Nanobody substitutions against a peptidylprolyl isomerase

The target is a peptidylprolyl isomerase: MSLQIEVTQKGNGDREAKAGDNVSVHYRGALASNGEKFDASHDRSKPLAFKLGAGQAIQGWDQGISGMVVGEKRKLTIPPSLGYGNQKVGPIPAGSILGTNQTVIPV

The starting nanobody, numbered sequentially along its chain: QVQLVEYGGGSVQAGGYLRLSCVASGSVDRILLMGWYRQAPGKERELVASILSGGITEYADSVKGRFTISRDNAKNTVYLQMNSLKPEDTAVYYCAATNLLNVQEKYWGQGTQVTVSS

This is the structural model for those sequences.
Amino acid sequence: MSLQIEVTQKGNGDREAKAGDNVSVHYRGALASNGEKFDASHDRSKPLAFKLGAGQAIQGWDQGISGMVVGEKRKLTIPPSLGYGNQKVGPIPAGSILGTNQTVIPV
Amino acid sequence: QVQLVEYGGGSVQAGGYLRLSCVASGSVDRILLMGWYRQAPGKERELVASILSGGITEYADSVKGRFTISRDNAKNTVYLQMNSLKPEDTAVYYCAATNLLNVQEKYWGQGTQVTVSS
Repeated sequence: MSLQIEVTQKGNGDREAKAGDNVSVHYRGALASNGEKFDASHDRSKPLAFKLGAGQAIQGWDQGISGMVVGEKRKLTIPPSLGYGNQKVGPIPAGSILGTNQTVIPV
Repeated sequence: QVQLVEYGGGSVQAGGYLRLSCVASGSVDRILLMGWYRQAPGKERELVASILSGGITEYADSVKGRFTISRDNAKNTVYLQMNSLKPEDTAVYYCAATNLLNVQEKYWGQGTQVTVSS
């Protein structure tokens, strides 16, 4: 399967995130197979910041967050090849499809 | 970049209990997975328990029902409550952590000795 991108809420304004930008996101990550949350920015009490398109995040995020405007919400369904691959990450099985919801916030 | 320090090891009689803690410092805002491994002399390091920042846990079969892993994300600390200890639990216990954005980045503590006497 390929990366699936669903815009679930329109953002505000016209400036799109692009490769090279520092972005800040609130997010929730869950296993596609059963909906169990594996991580969320809420559980860390702060957004996650990274440089888009620089390989600082899983490939599904570099591709799926590109083009988001502030306040936009997207649901991503991330195949293993763009997520954690054939690698088990504790209770996350090898070959997991990841479901993530995120919104870009002002930096 | 991430440093892990274990606390709470020691010697105890069989049937006793210990609580281990591990405090992470440095670049801690991206830690996804924290956990405990152990290594007895002459054996390979094995998983004891792990916990994701979202709360999902995993346990080795040998410790299910006796050990409980928990995590305080605000303090970047993972705990292992070890109950009903057996001599077979004697090992060096290592804290481990994995980066959210690059799961190949794994960090290890120096280890803490747990000794269970019969």

All structures and effects on binding described here are computed, not measured.

The first step is L52F/L100Q. The binder's Leu52, in CDR2, rests against target Phe38, Pro91 and Ile92, while its Leu100, in CDR3, makes a backbone hydrogen bond to target Tyr84. The modelled interaction gets much weaker. The variant cannot be placed reliably on the target, and neither substitution can be blamed alone.

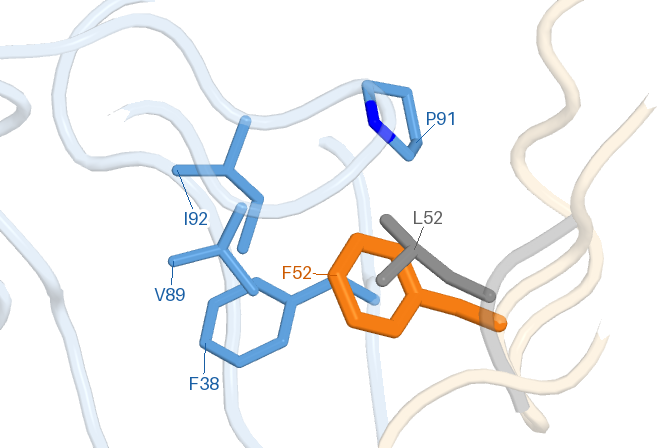
L52F beside target Phe38, Pro91 and Ile92, with the old side chain gray, the new one orange and target residues blue. Only one of the repeated predictions is pictured each time, with dashes for its possible hydrogen bonds; the discussion ignores those that don't recur across predictions.

G54L changes a CDR2 glycine whose backbone hydrogen-bonds to that of target Phe38. It underperforms the parent sequence in silico. Leucine reaches target Lys37, Phe38, Asp39 and Asp43, but the backbone bond disappears and binder residues 52, 53 and 56 lose contacts, suggesting that its bulk displaces the loop.

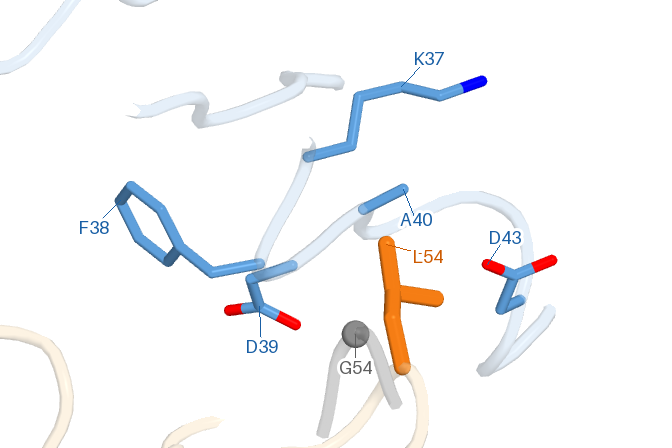
G54L beside target Lys37, Phe38, Asp39 and Asp43.

L52R replaces the leucine lying against target Phe38, Pro91 and Ile92. The modelled interaction is far weaker, and no dependable binding arrangement emerges. A long, charged side chain probably suits this nonpolar patch poorly.

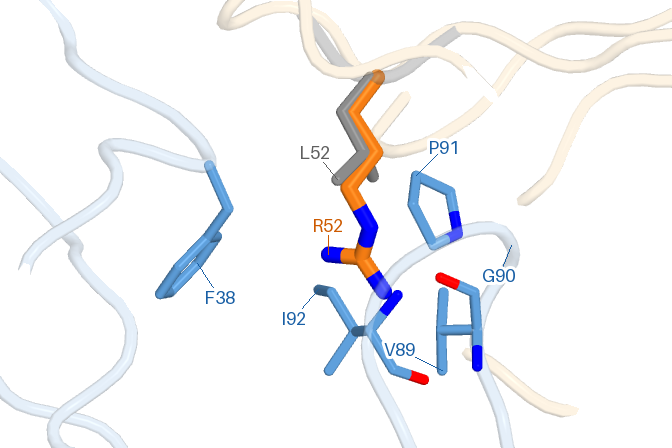
L52R laid onto the parent's pose, near target Phe38, Pro91 and Ile92.

S50N alters a CDR2 serine that only grazes target Gly90 and Pro91. Predicted binding is essentially unchanged, and the parent sequence stays. Although the binder's Glu58 gains contact with Gly90, asparagine remains as peripheral as serine, which may explain the indifference.

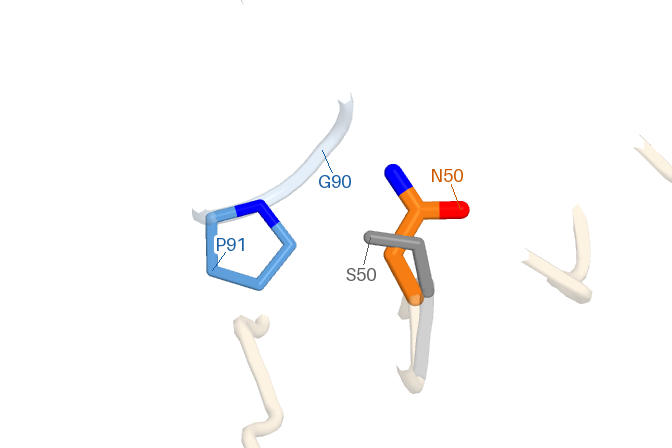
S50N beside target Gly90 and Pro91.

In CDR3, V103I enlarges a valine touching target Tyr84 and Val89. The variant performs about as well as the parent in silico and is not kept. Isoleucine retains both contacts and adds target Gln87, apparently fitting without contributing much.

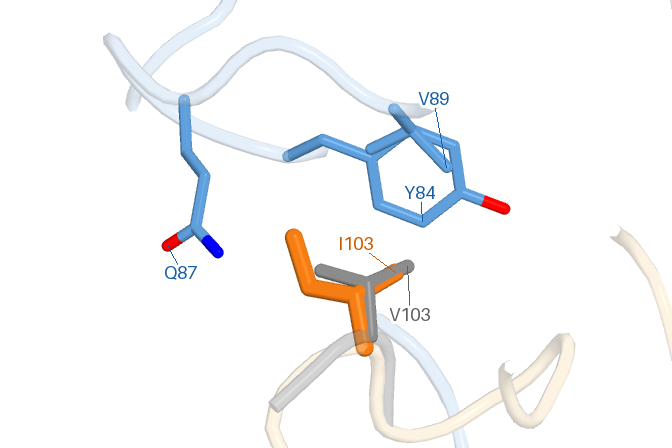
V103I beside target Tyr84, Gln87 and Val89.

L32Q puts an amide where a CDR1 leucine meets target Asp39 and Tyr84. The modelled interaction weakens. Glutamine keeps Asp39 and hydrogen-bonds to target Tyr27 but leaves Tyr84. Despite new CDR3 contacts, the binder's Ile31 and Ser53 lose hydrogen bonds to target Arg44. The new polar bond may not repay the loss of nonpolar packing.

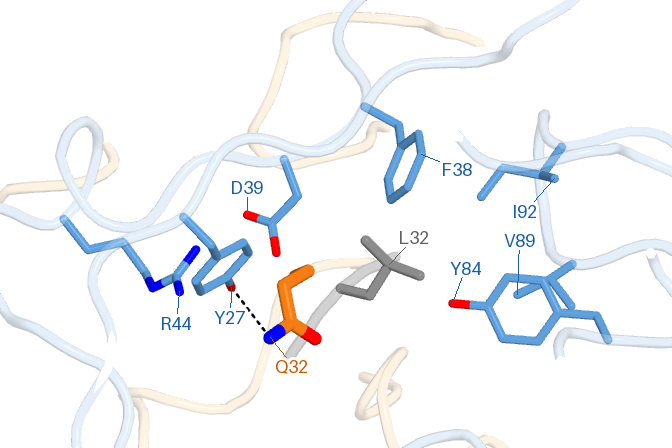
L32Q beside target Tyr27, Asp39, Arg44 and Tyr84.

The next step, E58M, replaces a CDR2 glutamate that forms a salt bridge with target Lys88 and touches Pro91. It underperforms in silico. Methionine lies against target Lys88, Gly90 and Pro91, but that packing probably cannot replace the charge pair. The binder's framework Asn73 also loses its hydrogen bond to target Asp43.

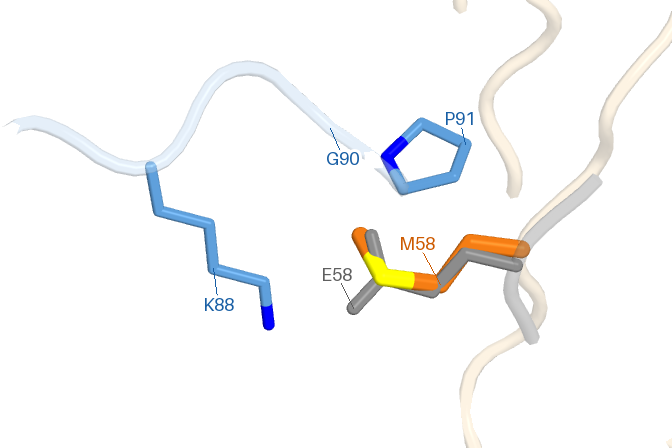
E58M beside target Lys88, Gly90 and Pro91.

L33H changes the CDR1 leucine covering target Val89 and Gly90. The result is a much weaker modelled interaction. Histidine keeps only Gly90, suggesting that its flat, polar ring is a poor partner for the valine.

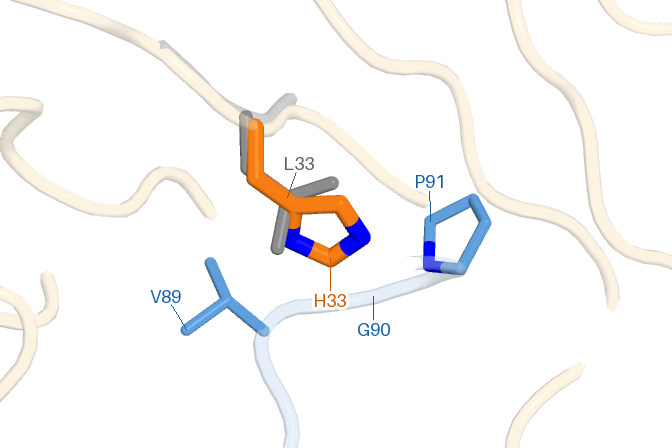
L33H beside target Val89, Gly90 and Pro91.

I56H substitutes a CDR2 isoleucine in contact with target Glu36, Lys37, Phe38 and Pro91. The parent sequence outperforms it in silico. Histidine hydrogen-bonds to Glu36 and the Lys37 backbone, but leaves Phe38, whose backbone also loses its bond to the binder's Ser53. The added bonds seem not to offset the disturbed fit.

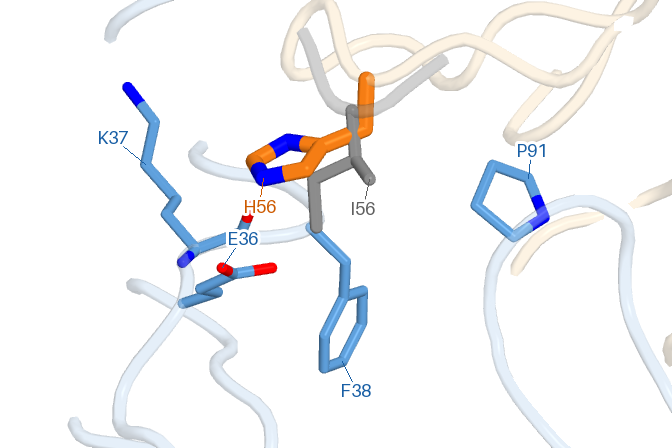
I56H beside target Glu36, Lys37, Phe38 and Pro91.

L52I exchanges the leucine on target Phe38, Pro91 and Ile92 for its isomer. The modelled interaction weakens sharply. Isoleucine touches the same residues, but the binder's Ile56, Glu58 and Asn73 lose contacts. Branching nearer the backbone may shift the loop, so shape appears to matter here as well as hydrophobicity.

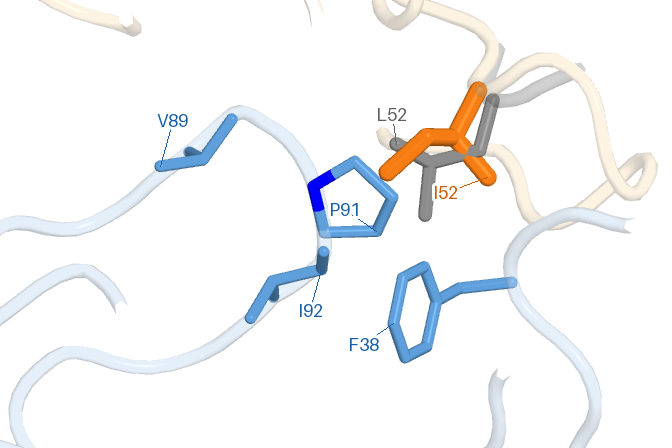
L52I beside target Phe38, Pro91 and Ile92.

L33H/V103T changes both the leucine on target Val89 and Gly90 and the valine on target Tyr84 and Val89. The pair underperforms by a wide margin in silico. Threonine preserves the valine's contacts, while histidine again loses Val89. Given its effect alone, L33H could account for the decline.

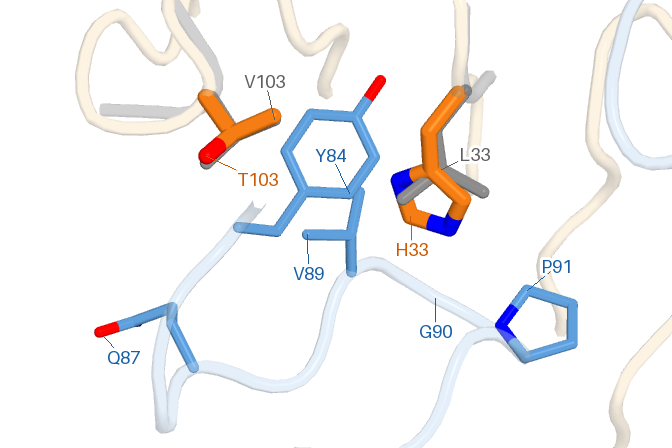
L33H/V103T beside target Tyr84, Val89 and Gly90.

G54S, made on the still unchanged starting sequence, replaces the glycine bonded to the backbone of target Phe38. The modelled interaction gets stronger, and this becomes the parent sequence. Serine sits against target Lys37 and Phe38 and hydrogen-bonds to both backbones. The binder's Ser53 and Ile56 give up contacts, while its Leu100 reaches target Tyr27 and its Leu101 forms a backbone bond with target Ile58. A small hydroxyl side chain seems to satisfy backbone groups that leucine could not.

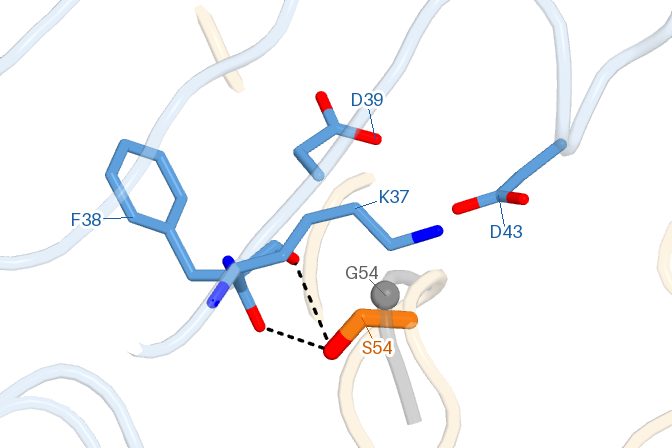
G54S beside target Lys37, Phe38 and Asp39.

S53T/I56L alters two CDR2 residues: Ser53 hydrogen-bonds to target Asp39 and the Phe38 backbone, and Ile56 now touches target Glu36 and Pro91. The pair outperforms the parent in silico, and both are carried forward. Threonine keeps only the Asp39 bond, leucine keeps isoleucine's partners, and CDR3 loses contacts with target Tyr27, Ile58 and Trp61. These changes do not explain the gain, and neither substitution can be credited separately.

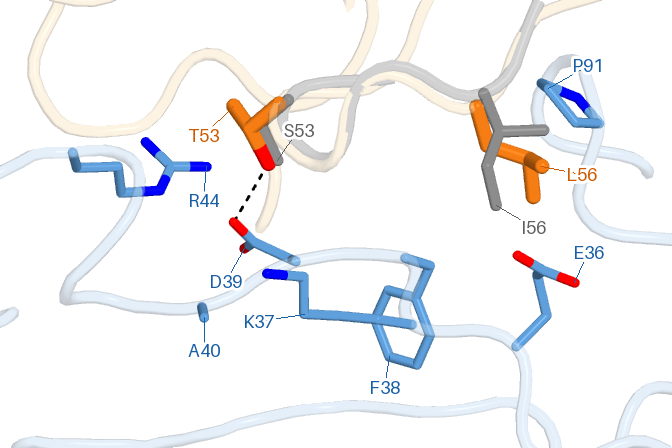
S53T/I56L beside target Glu36, Phe38, Asp39 and Pro91.

L101A shortens a CDR3 leucine lying against target Gln56 and Ala57. A stronger modelled interaction makes this the new parent sequence. Alanine retains both contacts, while the binder's Arg30 now reaches Gln56 and its Leu100 reaches Ala57. Removing bulk may let these neighbours settle closer.

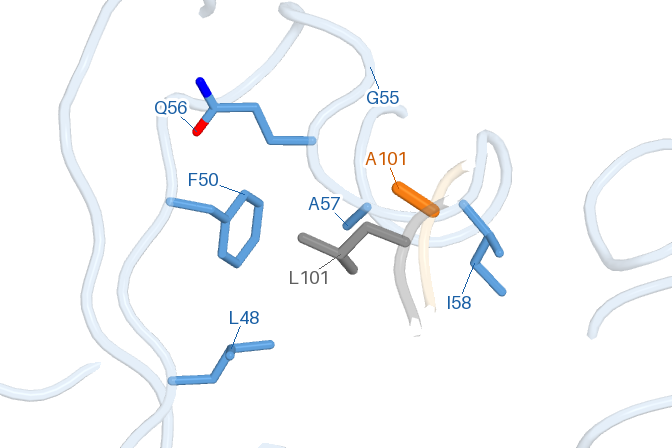
L101A beside target Gln56, Ala57 and Ile58.

S50E introduces a charge at the serine skimming target Gly90 and Pro91. Predicted binding holds about level, and the substitution is dropped. Glutamate meets Gly90, but the binder's Glu58 loses contact with Gly90 and Pro91, so the changes may cancel.

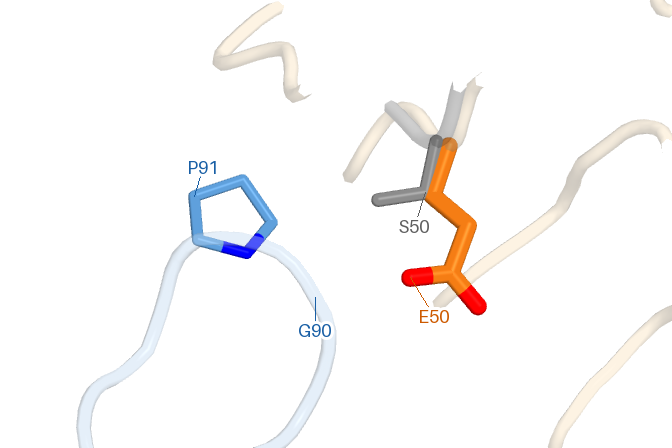
S50E beside target Gly90 and Pro91.

T53Y places an aromatic ring where threonine hydrogen-bonds to target Asp39. In silico, it falls far below the parent sequence. Tyrosine lies against target Asp43 and Arg44 without the Asp39 bond, and the binder's Asn73 loses its bond to Asp43. The ring is probably too large for a site that accepts serine or threonine.

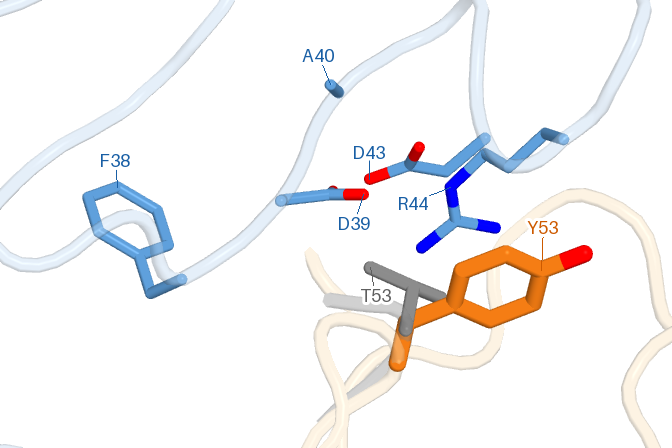
T53Y beside target Asp39, Asp43 and Arg44.

The best design carries S53T/G54S/I56L/L101A, has a confidently predicted interface and far outperforms the starting nanobody in silico: QVQLVEYGGGSVQAGGYLRLSCVASGSVDRILLMGWYRQAPGKERELVASILTSGLTEYADSVKGRFTISRDNAKNTVYLQMNSLKPEDTAVYYCAATNLANVQEKYWGQGTQVTVSS

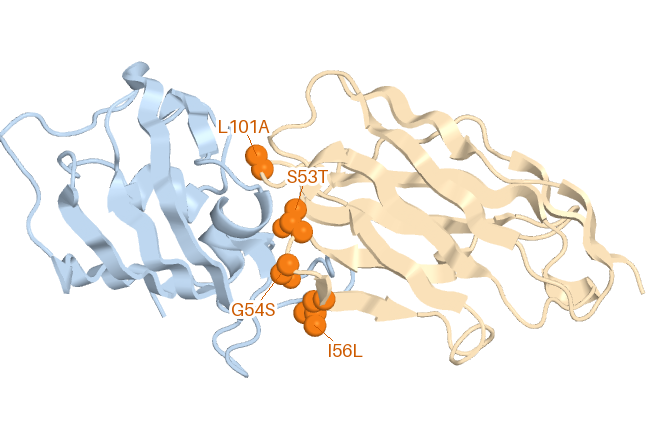
The final complex, with the target pale blue, the binder pale orange and side chains that differ from the start as orange spheres.

The predictions favor a binder that lays well-fitted aliphatic side chains on the target's nonpolar surface: Leu52 on target Phe38, Pro91 and Ile92, Leu33 on target Val89 and Gly90, and Leu32 on target Tyr84. Around these, they favor small hydroxyl residues at binder positions 53 and 54, bonding to target Asp39 and the backbones of Lys37 and Phe38, and a glutamate at 58 paired with target Lys88. Binder position 56 does best with an aliphatic residue, and alanine is preferred to leucine at 101. Positions 50 and 103 tolerate the single substitutions tried, without predicted benefit.

The same predictions argue against bulky side chains at binder positions 53 and 54, polar replacements at 32, 33 and 56, and removing the charge at 58. They also favor leaving Leu52 untouched, since even isoleucine there greatly weakens the modelled interaction.